Scientist: Our target is a methylated-DNA--[protein]-cysteine S-methyltransferase, or one domain of it, from an unclassified Candidatus Micrarchaeota organism: MAGEFEENVFSACAQIERGRVSTYMDIAKAIGRPGAARAVGNVLNKNRKKSVPCHRVVRSEGRVGGFAKGGRERQRMLGKEGIETRKGRIVDFGGRFRRLRCIFK

The starting binder is an antibody Fv: VH: EVQLVQSGAEVKKPGESLKISCKGSGYTFTSYFLGWVRQMPGKGLEWMGIIFPYGSKTRYSPSFQGQVTISADKSISTAYLQWSSLKASDTAMYYCAREGSYRDDAALDIWGQGTMVTVSS VL: DIQMTQSPSTLSASVGDRVTITCRASQSISSYLAWYQQRPGKAPKLLIYKASSLQSGVPSRFSGSGSGTEFTLTISSLQPDDFATYYCQHANPDILPLTFGQGTKVEIK

Structure prediction before any mutation:
Amino acid sequence: MAGEFEENVFSACAQIERGRVSTYMDIAKAIGRPGAARAVGNVLNKNRKKSVPCHRVVRSEGRVGGFAKGGRERQRMLGKEGIETRKGRIVDFGGRFRRLRCIFK
Amino acid sequence: EVQLVQSGAEVKKPGESLKISCKGSGYTFTSYFLGWVRQMPGKGLEWMGIIFPYGSKTRYSPSFQGQVTISADKSISTAYLQWSSLKASDTAMYYCAREGSYRDDAALDIWGQGTMVTVSS
Amino acid sequence: DIQMTQSPSTLSASVGDRVTITCRASQSISSYLAWYQQRPGKAPKLLIYKASSLQSGVPSRFSGSGSGTEFTLTISSLQPDDFATYYCQHANPDILPLTFGQGTKVEIK
């Protein structure tokens, strides 16, 4: 059960290609658990797999932050992909947003 | 350049097994859905199913559910289509094709060259 | 399942003609419709996605329109390379299977 949730979160997160972002809520929706955005955040915060692009997952309306000391690092990683941030928000969030496809049965 | 390169043509007999491959290059293989499409000789295109290679999650057309297996090995950027027991009616061209994820639709933007499978006694 | 019906099944045309192919879905697919070109012996090639968006590298003489259940592919001035078979496909990622139309063969007159 817990292992399945974690793998579903990673799989949904893997849909987010370089130069795009999505939200914790959109991941939760994509895995069929729309009320689980906080649990999604906990799983991604603990992630050590380099193949899972956790830095591309942001808060609602493109806010980059939400973990105490993680927001600055996330902004730096996004910047390496050409994703500009200003005052802790994604510039052109609508153009950067990737709506995630449900891939779980 | 983004490419899907498929394995070569196959000539088989009914009852034999077969696994054909589709290797992706020039893009992040694990970030894109990949589909399989059948084209029987002289006929149109038929959607068979899709895979998301990261977690190897699959969805099949009802017409193909239980008839084929779609799989992937993400470590070598390769997807597979396989039969446990071929029938003469499996004679067709088989294409793999990638969905363009940045458009939020399922349109197939990159296609492999096709693998001809011939099954005859 | 969503059935996709193309018309005509075959059409004859000359270089320079305006060609129109229609595709009808058995239920609404919003604007999630793709058009493909397949030349003899070749893999299909994406022309149009989301009903009206031109794929990169596709000539501007190709255009698409429609939404809901009725869709049209137009070639404004047919060129020699355009004699091929054309397929529509329902491409709404939330509704499986992603069925193709039966095809329209465009032949030289």

How does it sit?

Colleague: Every structure and outcome here is a model prediction, so experiments might disagree. Numbering is sequential along each chain; binder residues are marked VH or VL, and the rest are the target's.

VH Phe52 and VH Tyr54 lie against a target helix around Ala14, whose backbone hydrogen-bonds to VH Ser31. In the target's loops, Glu17 hydrogen-bonds to VH Tyr32 and VH Ser101, while Arg101 meets VH Phe33 and VL Pro93 and forms a salt bridge with VH Glu99. VH Lys57 and VH Arg59 touch Phe104 and Lys105, respectively.

Scientist: True or false: VH Ser56→Gly + VH Ser101→Arg changes binding very little.

Colleague: True, as predicted. VH Ser101 bonds to Glu17 and, through its backbone, to Arg98. The longer arginine instead rests against Glu17 and bonds to the Gln15 backbone, apparently an even trade. VH position 56 has no steady contact either way. The starting design remains the template, our best so far.

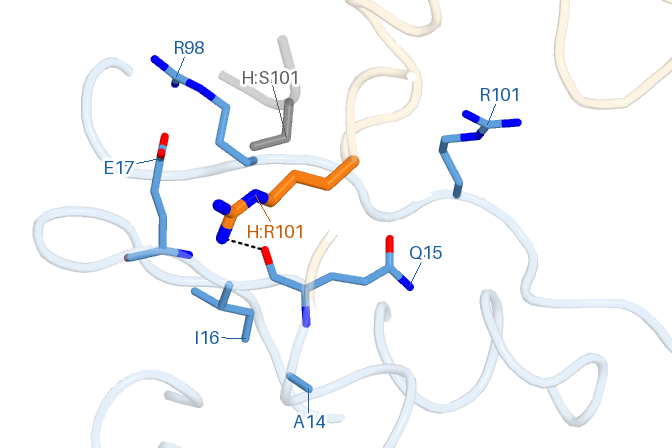
VH Ser101→Arg near target Gln15, Glu17 and Arg98, with the old side chain gray, the new one orange and target residues blue. The close-ups each come from a single predicted structure, whose polar contacts are dashed; the text goes by what most predictions agree on, which may be fewer bonds.

Scientist: Is the binder worse after VH Phe52→His + VH Ser56→Gly?

Colleague: No, it is predicted to bind better. The phenylalanine lies against Ala14 and Gln15, whereas histidine hydrogen-bonds to Ser11. A ring with polar nitrogens plausibly suits that hydroxyl-bearing part of the helix. The glycine again makes no steady contact, though its contribution isn't isolated. Both edits enter the template.

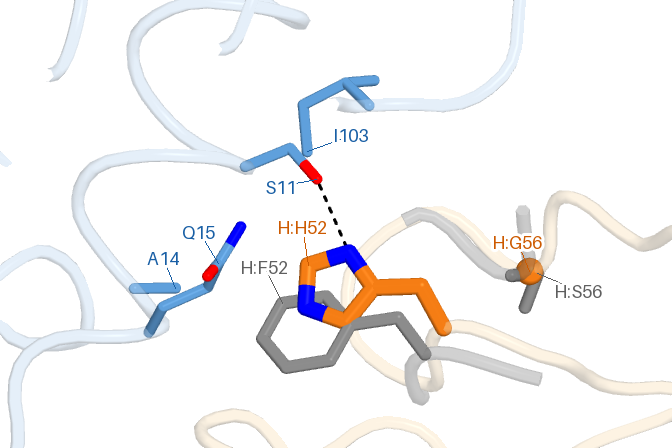
VH Phe52→His + VH Ser56→Gly near target Ser11, Ala14 and Gln15.

Scientist: Does VH Ser31→Gly + VH Phe33→Leu + VH Arg59→Ser + VL Tyr32→His enhance binding?

Colleague: No, predicted binding falls sharply, with no reliable pose. In the template, VH Ser31 bonds to the Ala14 backbone, VH Phe33 lies against Arg101 and Phe104, and VH Arg59 touches Phe104 and bonds to the Lys105 backbone. VL Tyr32 has no steady partner. Shrinking several contacting side chains together may remove too much support.

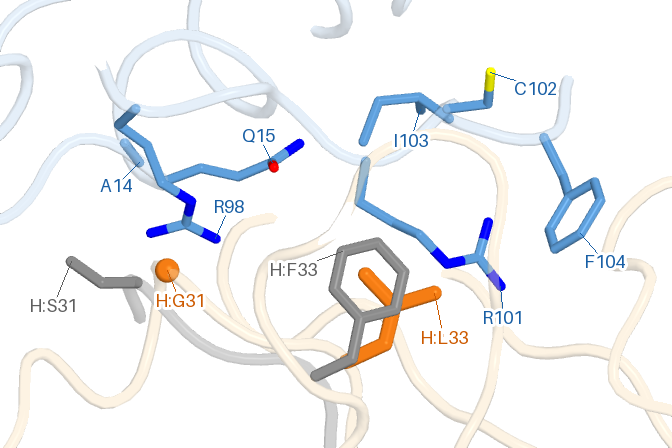
VH Phe33→Leu + VH Ser31→Gly near target Ala14, Arg101 and Phe104.

Scientist: Would VH Thr28→Asp + VH Asp109→Glu make the binder better?

Colleague: Probably, yes, going by the prediction. Neither original residue has a steady contact; the new aspartate only grazes Glu17, and the glutamate stays clear. Elsewhere, VH Tyr102 gains a hydrogen bond to Arg20 and VL Pro93 meets Cys102, while VH Lys57 loses a bond to Asn8. The edited residues' own contacts don't explain the gain. This becomes the template.

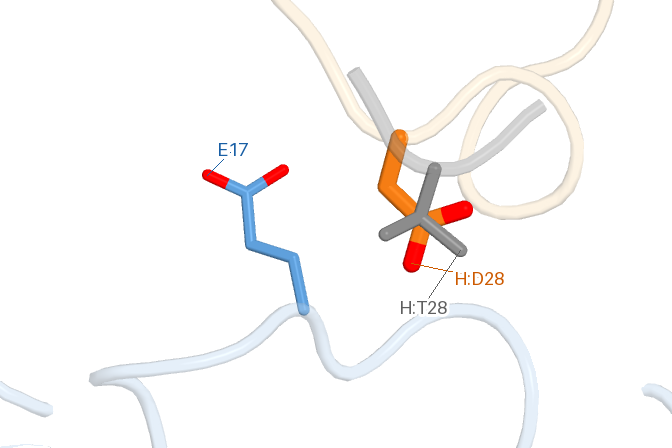
VH Thr28→Asp near target Glu17.

Scientist: Would VH Ser101→Arg + VH Asp104→Glu hurt the binder's grip?

Colleague: Yes, it is expected to weaken binding. VH Ser101 has no steady contact in this template, and arginine adds a salt bridge to Glu17. VH position 104 goes from touching Arg99 to forming a salt bridge with it. However, VH Tyr32 loses its bond to Glu17, and VH Ser31 loses contact with Gln15 and Arg98. The new charge pairs may not repay that disturbance, so the template stays.

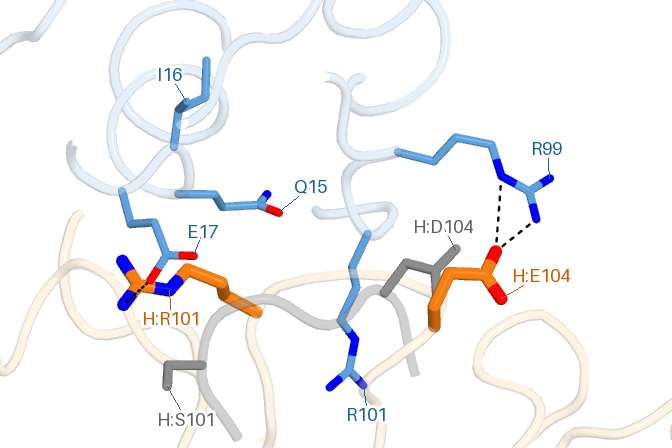
VH Ser101→Arg + VH Asp104→Glu near target Glu17 and Arg99, with the old binder laid onto the new pose.

Scientist: Is VH Arg103→Ile + VL Asp94→Glu a neutral change?

Colleague: Yes, neutral in the prediction. VH Arg103 only brushes the stretch from Arg99 to Arg101, and isoleucine still brushes Arg99. VL position 94 swaps a salt bridge with Lys105 for contact with Cys102, while VL Lys50 is no longer close to the like-charged Arg99. That bridge seems dispensable, or its loss is offset. Neither edit is kept.

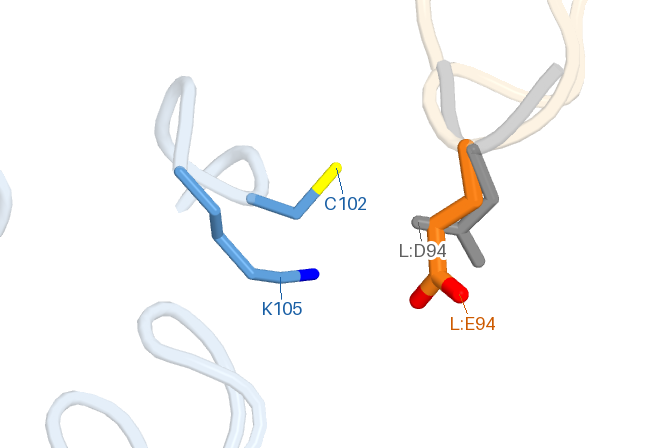
VL Asp94→Glu near target Cys102 and Lys105.

Scientist: True or false: VH Tyr32→Asp + VL Asp94→His leaves binding much as it is.

Colleague: False; modelled binding deteriorates greatly. The tyrosine rests on Glu17 and hydrogen-bonds to it, whereas aspartate pairs with Arg98. The histidine gives up the Lys105 bridge for contact with Cys102, and VH His52 loses its bond to Ser11. The previous design tolerates losing that bridge, so I suspect the acid placed near Glu17.

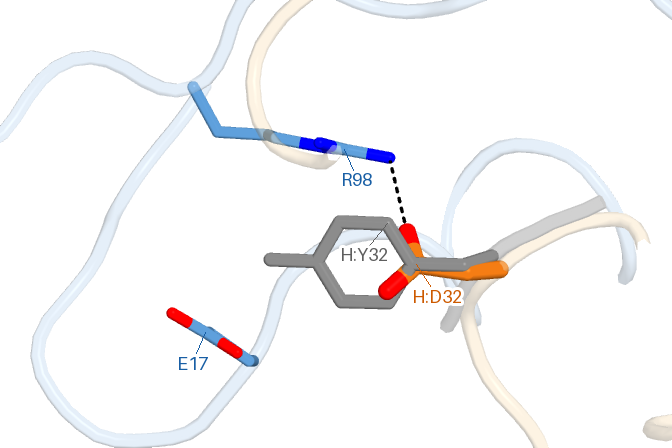
VH Tyr32→Asp near target Glu17 and Arg98.

Scientist: Is the binder worse after VH Phe33→Gln + VH Lys57→Phe + VH Glu99→Gln + VH Arg103→Trp?

Colleague: Yes, far worse in the prediction, with no dependable pose. The edits remove both the ring and the negative charge that meet the target's Arg101, replace the lysine lying on Phe104, and put a bulky ring at a lightly touching position. Stripping Arg101 of its partners is a plausible cause, but the edits can't be separated.

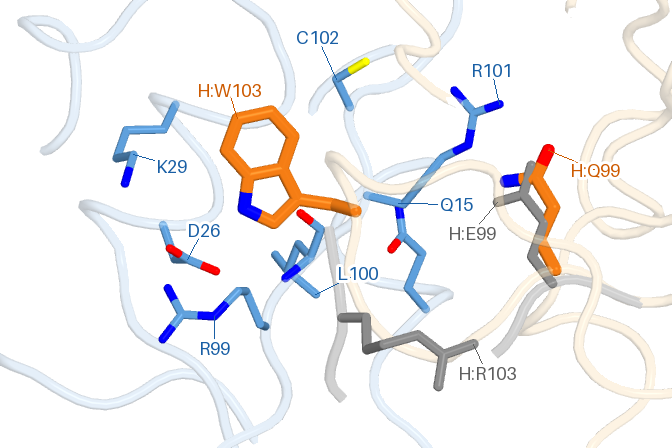
VH Arg103→Trp + VH Glu99→Gln near target Arg99, Leu100 and Arg101, with the variant laid onto the earlier design's pose.

Scientist: Does VH Tyr32→Asp + VH Thr58→Ile enhance binding?

Colleague: No, it greatly reduces predicted binding, and the pose is uncertain. VH Thr58 scarcely reaches Phe104, while the tyrosine engages Glu17 directly. Both designs with this aspartate fare badly, which strengthens the suspicion of repulsion from Glu17 without proving it.

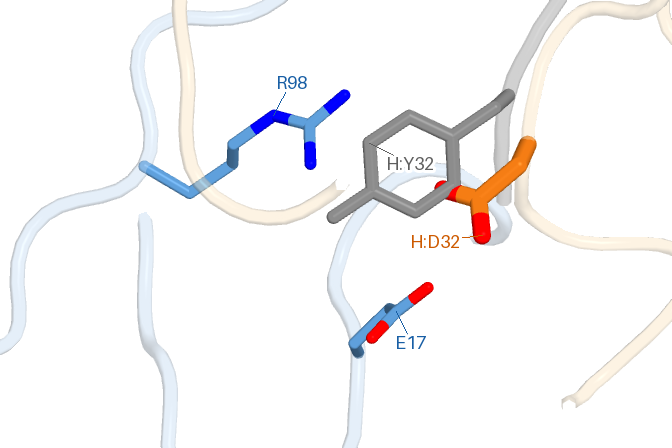
VH Tyr32→Asp beside target Glu17 and Arg98.

Scientist: Would VH Ser31→Ala + VH Tyr54→Val make the binder better?

Colleague: Probably not; the prediction looks much worse. Alanine still touches Gln15 but lacks the hydroxyl for bonding to the Ala14 backbone. The tyrosine covers Phe10, Ser11 and Ala14, whereas valine reaches only Ala14. This helix face probably needs a broad ring, though the lost hydrogen bond may also count.

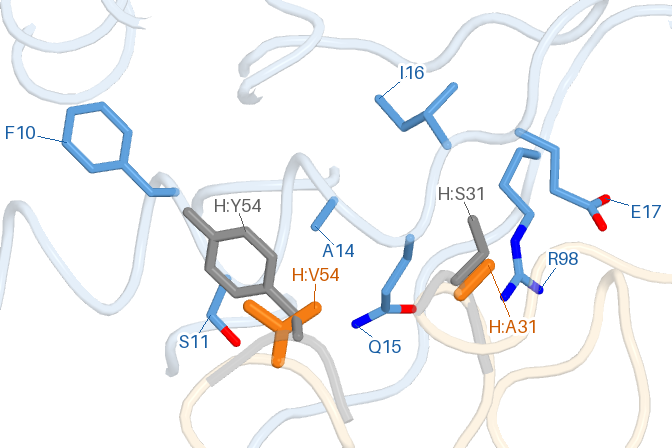
VH Ser31→Ala + VH Tyr54→Val near target Phe10, Ser11, Ala14 and Gln15.

Scientist: Would VH Ser101→Pro + VH Asp104→Glu + VL Ser53→Asn + VL Gln55→Glu hurt its grip?

Colleague: Yes, computed binding weakens. The glutamate at VH position 104 again forms a salt bridge with Arg99, the proline just skims Arg98, and neither VL position has a steady contact before or after. Meanwhile, VH Tyr102 stops resting on Arg20 and VL Pro93 leaves Cys102. Proline may constrain the binder's loop unfavorably.

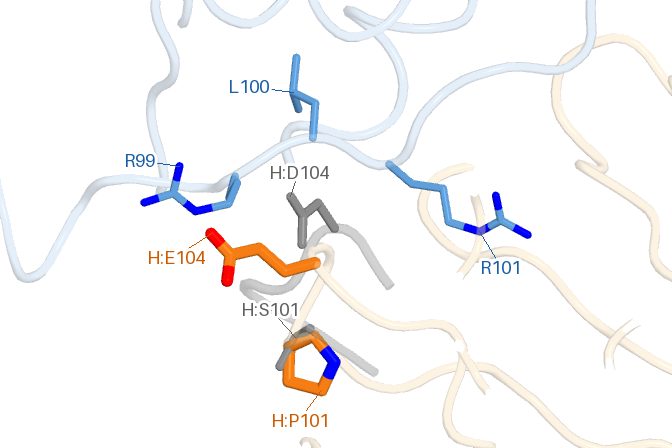
VH Asp104→Glu + VH Ser101→Pro near target Arg99, Leu100 and Arg101.

Scientist: Is VH Phe33→Leu + VH Arg103→Glu neutral for binding?

Colleague: No, it is predicted to be detrimental. Leucine still touches Arg101 and Phe104, but offers no aromatic face to either. The glutamate finds no steady partner despite the nearby target arginines. VH His52 also shifts from Ser11 toward Arg101 and Cys102, so the smaller side chain may let its neighbors slip.

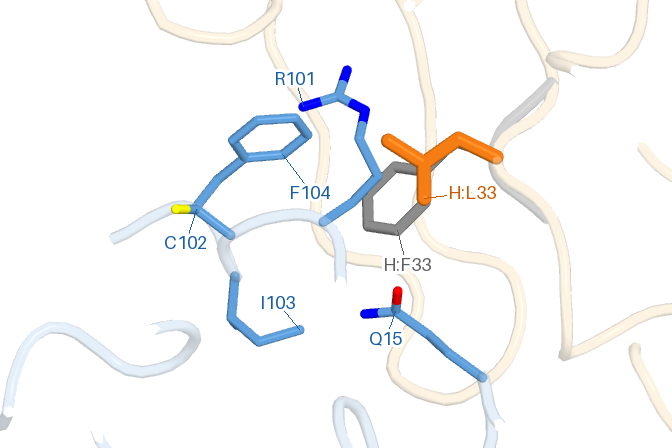
VH Phe33→Leu near target Arg101 and Phe104.

Scientist: True or false: VH Ser31→Leu + VH Arg59→Ala makes little difference.

Colleague: False; predicted binding deteriorates severely, and no convincing pose emerges. Leucine can't make the serine's bond to the Ala14 backbone, and alanine is too short to replace the arginine's contacts with Phe104 and Lys105. Either loss could be responsible.

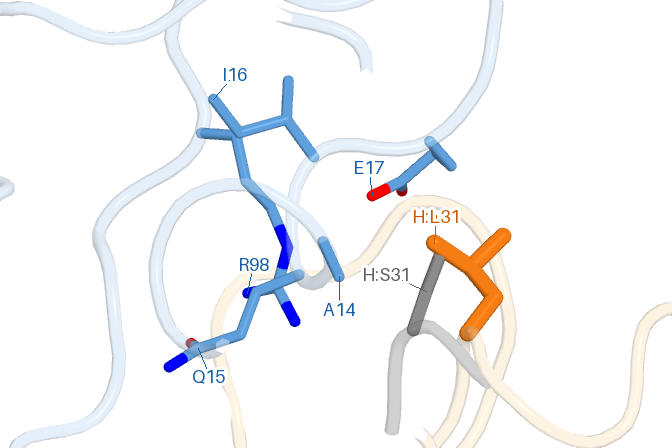
VH Ser31→Leu near target Ala14, Gln15 and Glu17.

Scientist: Is the binder worse after VH Phe33→Lys + VH Tyr54→Ala + VH Lys57→Leu + VH Arg59→Tyr?

Colleague: Yes, it is predicted to bind far worse, without a trustworthy pose. Lysine puts a positive charge where a ring meets the target's Arg101, alanine removes the cover over the helix, and the long basic side chains on Phe104 are replaced. Disturbing both helix and loop contacts is probably too much.

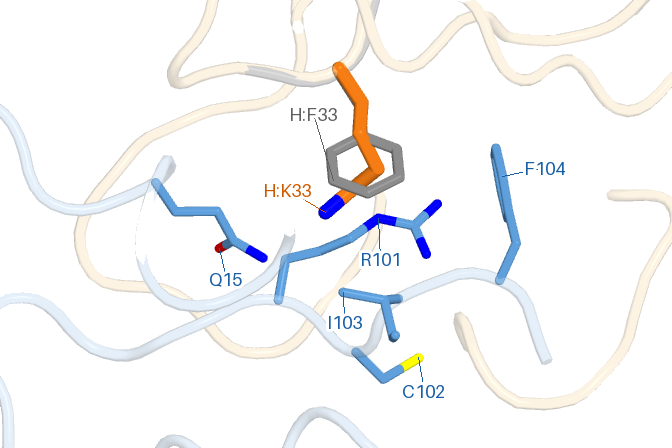
VH Phe33→Lys near target Arg101 and Phe104, with the variant laid onto the earlier design's pose.

Scientist: Does VH Tyr32→Arg + VH Ser101→Arg + VH Asp104→Glu + VH Ala107→Gly enhance binding?

Colleague: Yes, it enhances predicted binding. VH Arg101 forms a salt bridge with Glu17 and bonds to the Gln15 backbone, while VH Glu104 pairs with Arg99. VH Lys57 gains Glu4 and Asn8 as partners. VH position 32 gives up Glu17, VH Ser31 loses its contacts, and VH position 107 has none steady before or after.

On this same template, VH Ser101→Arg + VH Asp104→Glu alone is predicted to be worse, so VH Tyr32→Arg, VH Ala107→Gly or both make the difference. Perhaps removing the tyrosine frees Glu17, or glycine lets the loop adjust. All these edits are kept.

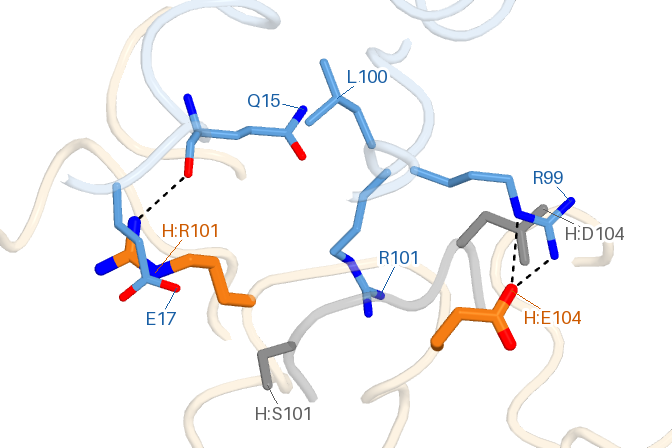
VH Ser101→Arg + VH Asp104→Glu near target Gln15, Glu17 and Arg99.

Scientist: Which design is best overall?

Colleague: That last one, predicted to bind far better than the start, with a confident interface. It carries VH Thr28→Asp + VH Tyr32→Arg + VH Phe52→His + VH Ser56→Gly + VH Ser101→Arg + VH Asp104→Glu + VH Ala107→Gly + VH Asp109→Glu: VH: EVQLVQSGAEVKKPGESLKISCKGSGYDFTSRFLGWVRQMPGKGLEWMGIIHPYGGKTRYSPSFQGQVTISADKSISTAYLQWSSLKASDTAMYYCAREGRYREDAGLEIWGQGTMVTVSS VL: DIQMTQSPSTLSASVGDRVTITCRASQSISSYLAWYQQRPGKAPKLLIYKASSLQSGVPSRFSGSGSGTEFTLTISSLQPDDFATYYCQHANPDILPLTFGQGTKVEIK

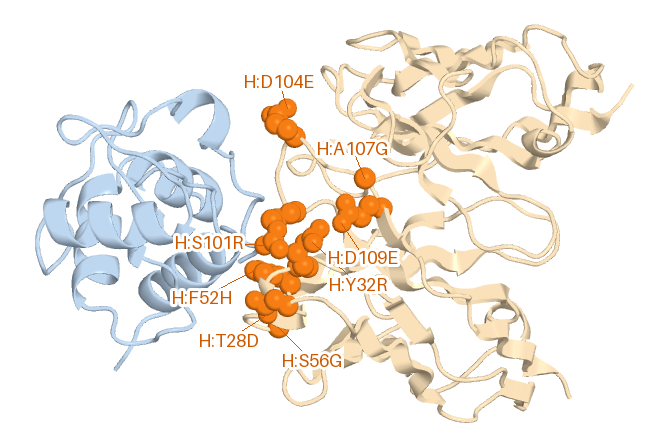
The whole final complex, with the target pale blue, the binder pale orange and side chains that differ from the start as orange spheres.

Scientist: So what does this target want?

Colleague: On the helix, the predictions favor a polar ring at VH position 52 for Ser11 and a broad aromatic at VH position 54 over Phe10 and Ala14. The target's Arg101 is best met by VH Phe33's ring and VH Glu99's charge, and Phe104 by that same ring and the long side chains of VH Lys57 and VH Arg59.

They also favor VH Arg101 and VH Tyr102 at Glu17, and VH Glu104 at Arg99, but the arginine and glutamate pay off only alongside the edits at VH positions 32 and 107. They disfavor an acid at VH position 32, loss of the rings at VH positions 33 and 54, and shortening VH Arg59, although each comes with other edits. A new salt bridge alone is no guarantee of better predicted binding.